# Tuning an antibody against a DUF2158 protein

The target was a bacterial DUF2158 domain-containing protein.

Target sequence: MTTSFAIGDEVFLKSGGEKMTIEKIDETDVSCVWFDKNKKVERNTFHAATLKKAPTPEERAAGMAAISRSLAR

Starting antibody Fv: VH: EVQLVESGGGLVQPGGSLRLSCAASGFTSTNYQDHWVRQAPGKGLEWVASILPSIGSTYYADSVKGRFTISADTSKNTAYLQMNSLRAEDTAVYYCAREDLDTNIWYWGQGTLVTVSS VL: DIQMTQSPSSLSASVGDRVTITCRASQSILTYLAWYQQKPGKAPKLLIYSADNLESGVPSRFSGSRSGTDFTLTISSLQPEDFATYYCQQSLKSPYTFGQGTKVEIK

All structures and binding effects here were computed with a model, not measured.

## The light-chain loops at F12 and R60

Round 1 tried H:S57T/L:Y32N/L:N53D/L:L54S (H: and L: mark the antibody's chains, each numbered sequentially; target residues have no prefix). L:Y32 lay against F12 and R60, while the other three only grazed the target. Predicted binding was far weaker, and the model could not place the antibody reliably. Losing the aromatic ring was a plausible cause, though that swap was not tested alone.

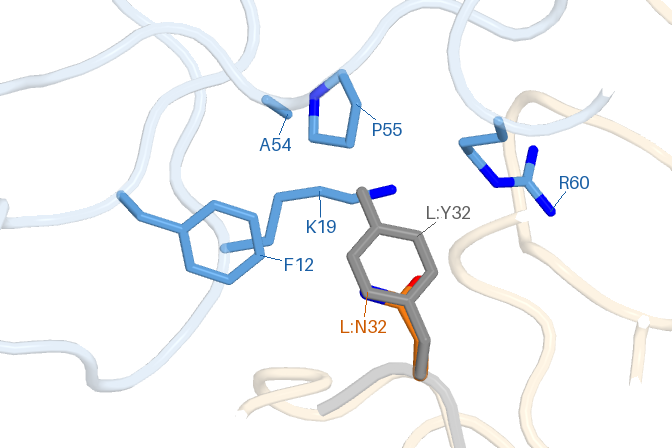
L:Y32N overlaid on the earlier pose near F12 and R60, with the old side chain gray, the new one orange and target residues blue. Dashes in these pictures mark polar contacts in a single prediction; only those that persist from model to model count as bonds in the text.

Round 2 applied L:K93F/L:S94E to the starting design. The lysine rested on R60, G63 and M64, and the serine hydrogen-bonded to the backbone of R60, A61 and G63. Predicted affinity hardly moved, so neither swap was kept. The phenylalanine also reached E59 and I67, while the glutamate held the backbone bond to R60 but lost those to A61 and G63. Gains and losses may have cancelled.

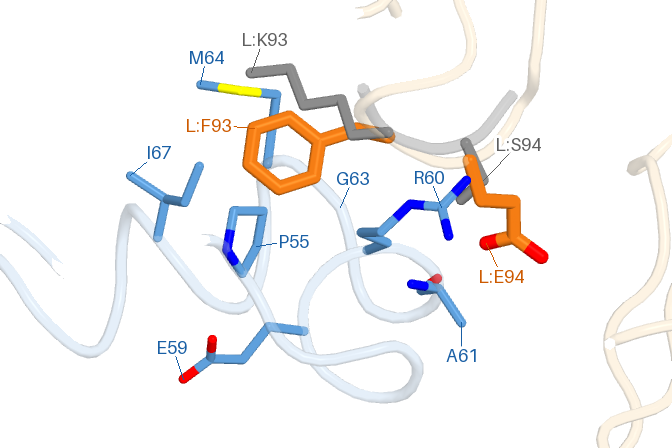
L:K93F/L:S94E beside R60, A61, M64 and I67.

## K19 and the helix around R60

Round 3 made the swap H:N104E in CDR-H3, where the asparagine hydrogen-bonded to K19. Predicted affinity was higher, and this design became the baseline. The glutamate formed a salt bridge with K19, probably a better match for its positive charge than a neutral amide. Elsewhere, the framework residue L:R66 gained a hydrogen bond to the backbone of G17.

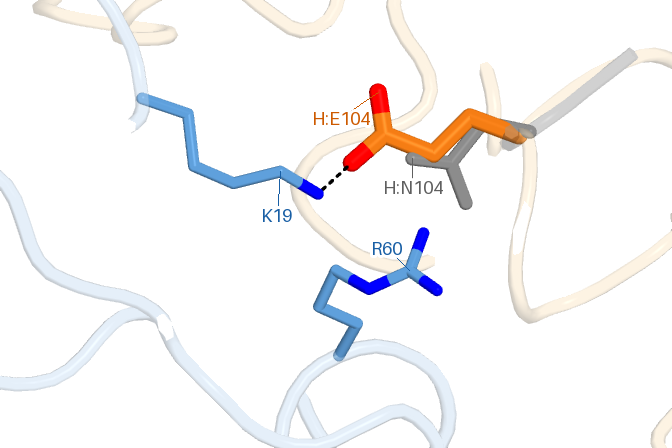
H:N104E with K19 and R60.

Round 4 combined H:L52K/L:N53T/L:S91Y/L:S94W. H:L52 leaned on E58, and L:N53 had no steady partner. Both serines bonded to R60 through their backbones, and L:S94 also engaged A61. The variant was far inferior by the score and was dropped. No dependable complex emerged, perhaps because large rings crowded the spot where CDR-L3 approached the helix, although the other swaps could have contributed.

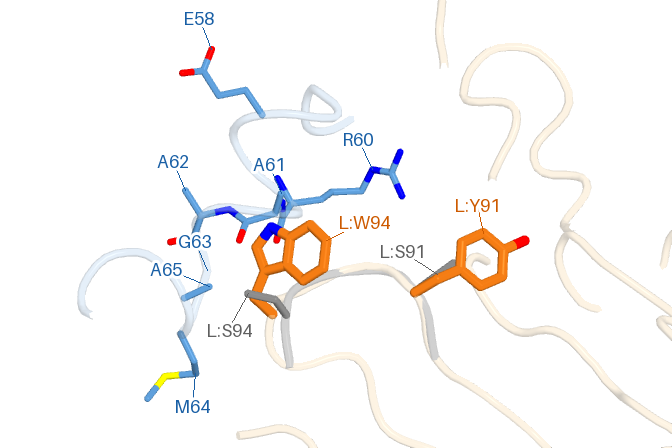
L:S91Y/L:S94W overlaid on the earlier pose near R60 and A61.

In round 5, H:E99D/L:Y32K changed a glutamate that formed a salt bridge with R60 and a tyrosine that touched F12, P55 and R60. The pair was expected to hurt badly, and the baseline stayed. The binding geometry became uncertain. A shorter aspartate might have struggled to reach R60, or the lysine might have sacrificed ring packing while bringing a like charge near it.

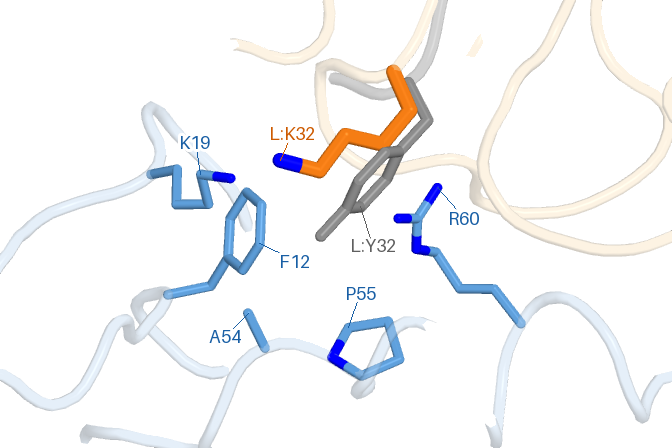
L:Y32K overlaid on the earlier pose near F12, P55 and R60.

Round 6 brought H:L52P/H:T58Y/L:N53V/L:P95Y. Of the original residues, only H:L52 had a consistent contact, with E58. Predicted affinity was much lower, with no convincing placement on the target, and the set was discarded. Proline restricts the backbone, so adding one to CDR-H2 and removing one from CDR-L3 may have reshaped these loops.

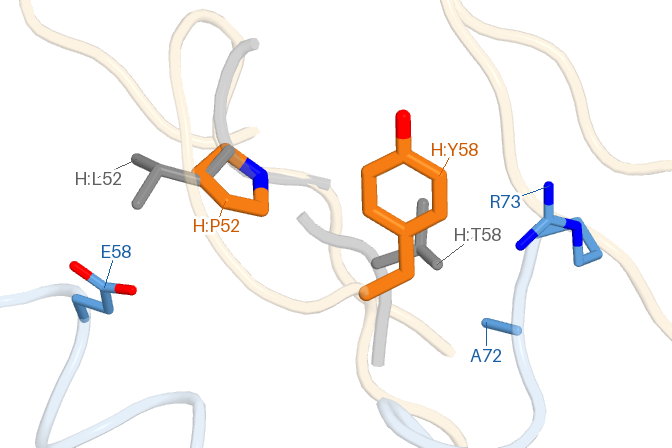
H:L52P/H:T58Y overlaid on the earlier pose, with E58, A72 and R73.

## CDR-L3 along P55 to A61

Round 7 tested L:L92I, at a leucine that only brushed P55 and R60. Predicted binding was stronger, and the swap joined H:N104E in the baseline. Isoleucine brushed the same residues, so the contacts did not explain the gain. Its branching close to the backbone may have steadied the loop.

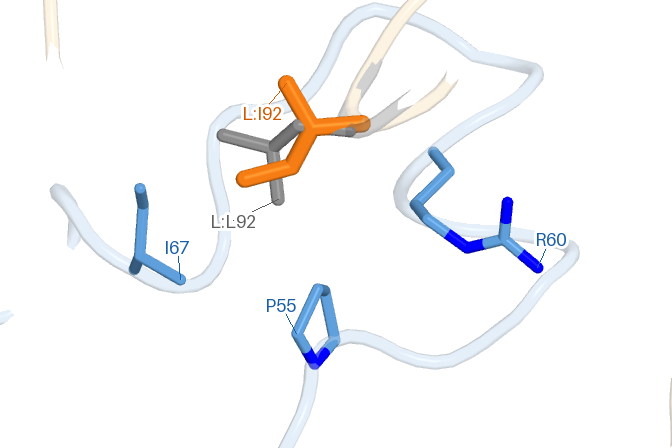
L:L92I with P55, R60 and I67.

Round 8 tried L:S94A. The serine shared a backbone-to-backbone hydrogen bond with R60, and it both touched A61 and bonded to its backbone. By the score, the variant was level with the baseline, which stayed in place. Alanine lost the bond to A61 but preserved the rest. Together with round 2, this suggested that the hydroxyl was dispensable.

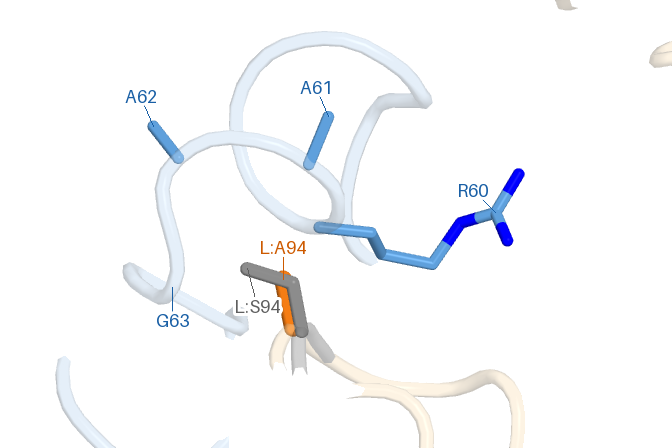
L:S94A beside R60 and A61.

## The charged neighbors E18 and K19

In round 9, L:D52N replaced an aspartate that sat close to the likewise negative E18. Predicted binding was essentially unchanged, and the swap was not carried forward. Asparagine turned the like-charge pairing into a hydrogen bond with E18, so the original repulsion probably cost little.

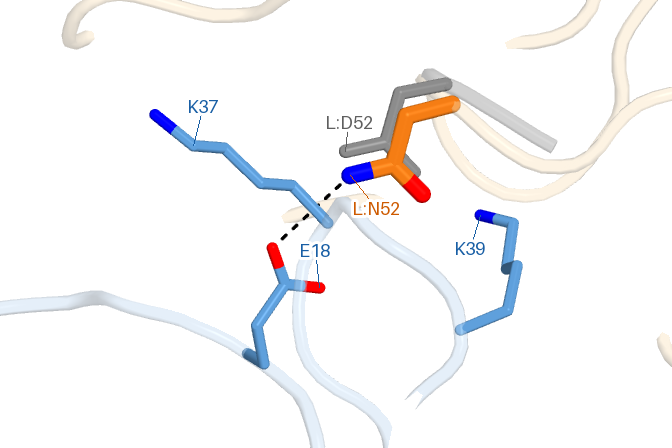
L:D52N with E18, K37 and K39.

Round 10 tested H:E104S, at the glutamate paired with K19. Predicted affinity was far lower, and glutamate stayed. The model no longer settled on a bound arrangement. Lost charge was unlikely to be the whole story, since the starting asparagine had supported a complex. Serine may also have been too short to reach K19.

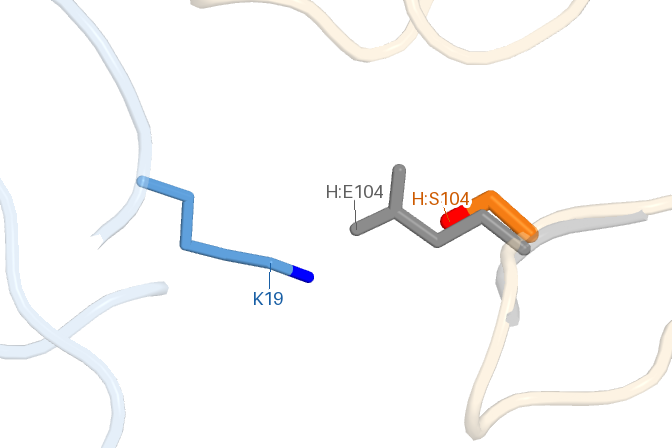
H:E104S overlaid on the earlier pose near K19.

## The heavy-chain loops along P57 to A62

Round 11 introduced H:Y59N, where the tyrosine covered A61 and A62. This variant was far inferior by the score and was set aside. Asparagine hydrogen-bonded to the backbone of A61, while L:S94 lost its own bond there and L:Y96 gained one to the backbone of R60. The rearranged polar contacts may have suited this small, alanine-lined surface poorly.

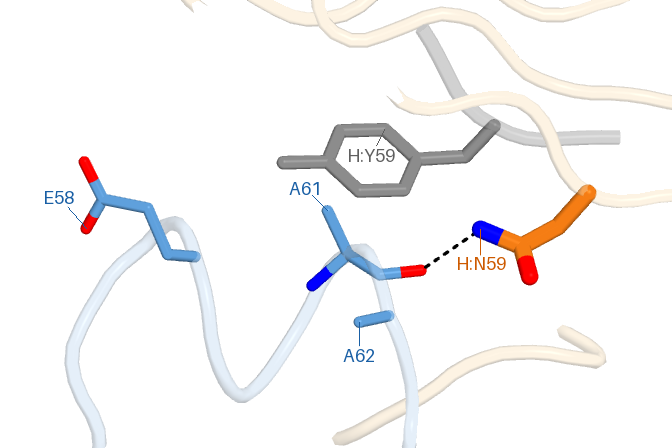
H:Y59N with E58, A61 and A62.

Round 12 paired H:S57P/H:L101W. The serine skimmed E58, and the leucine sat against P57. Predicted binding was much weaker, so both original residues stayed. With no trustworthy structure to inspect, the cause remained open: tryptophan could have been too bulky beside P57, or proline could have distorted CDR-H2.

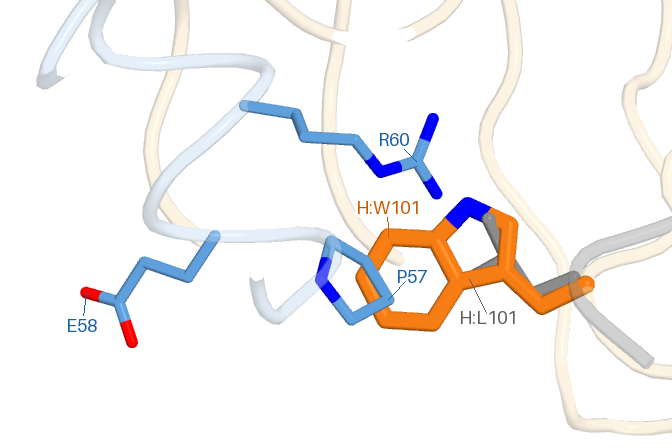
H:L101W overlaid on the earlier pose near P57, E58 and R60.

## The F12 patch and the stretch from A61 to M64

Round 13 made the swaps L:L30D/L:D52S/L:L54Q/L:K93A. Beforehand, L:L30 touched F12, L:D52 lay near E18, L:L54 had no lasting contact, and L:K93 rested on R60 and G63. The set was expected to help, and all of it entered the baseline.

L:D30 kept the F12 contact and added a salt bridge to K52, while L:S52 removed the like charge near E18. L:A93 sat against G63 and M64, and L:I2 and L:Q27 also met M64, although L:N53 lost a hydrogen bond to K39. The salt bridge and the packing around M64 were both plausible contributors, but no swap was isolated. Round 9 suggested that neutralizing L:D52 counted for little by itself.

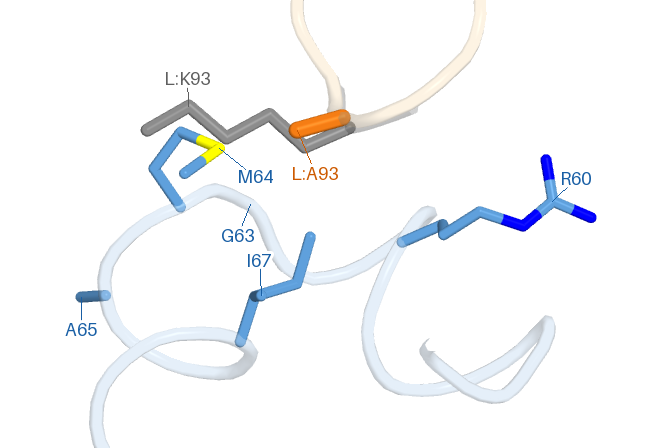
L:K93A beside R60, G63 and M64.

Round 14 tried H:Y59S/L:E55Q. The tyrosine still covered A61 and A62, and the glutamate had no regular target partner. Predicted affinity was higher, and both swaps were kept. Serine made only glancing contact with A61. H:L52 shifted from E58 to P57, L:Y32 left R60, and L:S94 lost its bond to A61.

The ring at H:59 was therefore not essential in this setting, despite round 11. A small serine may have let the helix settle in a way asparagine did not, but the baseline had changed and L:E55Q could also have mattered.

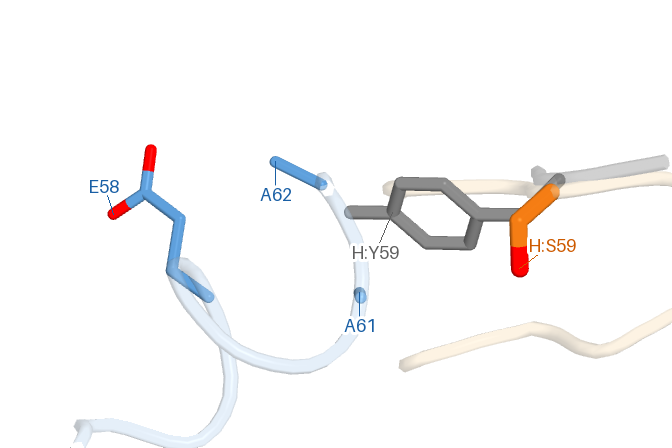
H:Y59S with E58, A61 and A62.

Round 15 tested L:T31I, at a threonine in light contact with F12, G17 and E18. Predicted binding was far weaker, and threonine stayed. Isoleucine pressed against F12, and R60 gained a salt bridge with H:E104, packing from L:Y32 and a bond to the backbone of L:I92. However, L:R66 lost its bond to G17. The larger, nonpolar side chain may have disturbed the fit at that loop, though the contacts did not readily explain so large a drop.

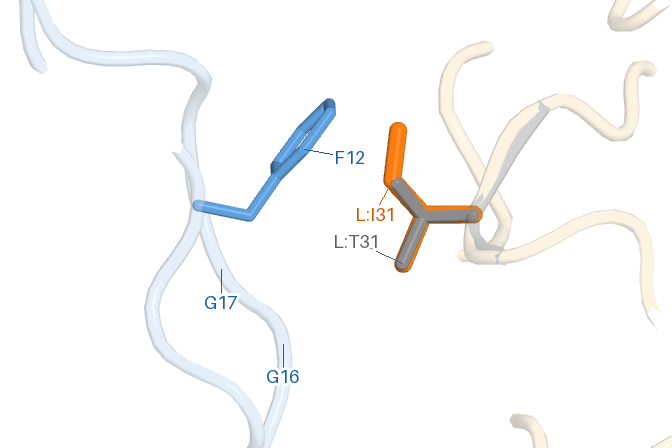
L:T31I near F12, G16 and G17, with the old binder overlaid on the new pose.

## The whole interface

The best design came from round 14 and carried H:Y59S/H:N104E/L:L30D/L:D52S/L:L54Q/L:E55Q/L:L92I/L:K93A. Its predicted binding was far stronger than the starting design's, and its interface was modelled with confidence.

Final sequence: VH: EVQLVESGGGLVQPGGSLRLSCAASGFTSTNYQDHWVRQAPGKGLEWVASILPSIGSTSYADSVKGRFTISADTSKNTAYLQMNSLRAEDTAVYYCAREDLDTEIWYWGQGTLVTVSS VL: DIQMTQSPSSLSASVGDRVTITCRASQSIDTYLAWYQQKPGKAPKLLIYSASNQQSGVPSRFSGSRSGTDFTLTISSLQPEDFATYYCQQSIASPYTFGQGTKVEIK

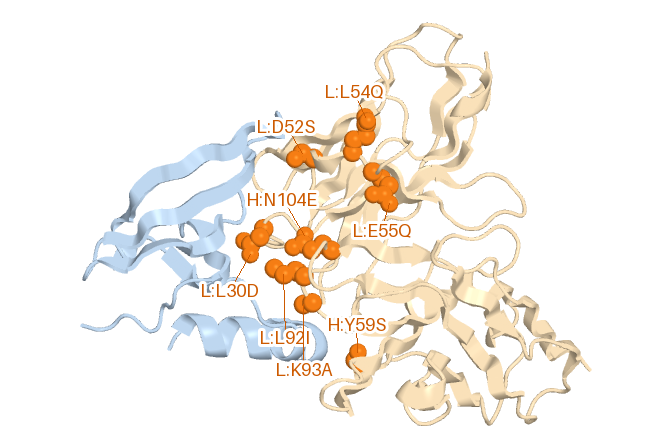
The final complex, with the target pale blue, the binder pale orange and side chains that differ from the start as orange spheres.

The predictions favored acidic side chains facing the target's positive charges: glutamate at H:104 for K19, glutamate at H:99 for R60, and aspartate at L:30 for K52. Of these, only H:104 was tested alone. Around them, the favored design packed an aromatic L:Y32 against F12 and P55, the aliphatic H:L52 and H:L101 against P57, and H:I55 against E58.

In CDR-L3, the predictions favored isoleucine at L:92, with the backbones of L:91 and L:94 holding R60 and no apparent need for the L:94 hydroxyl. Alanine at L:93, beside M64, and serine at H:59 both belonged to favorable combinations.

The clearest things to avoid were serine at H:104, asparagine at H:59 and isoleucine at L:31. The predictions also disfavored combinations that removed the L:Y32 ring, altered loop prolines, or put large aromatics at L:91, L:94 or H:101.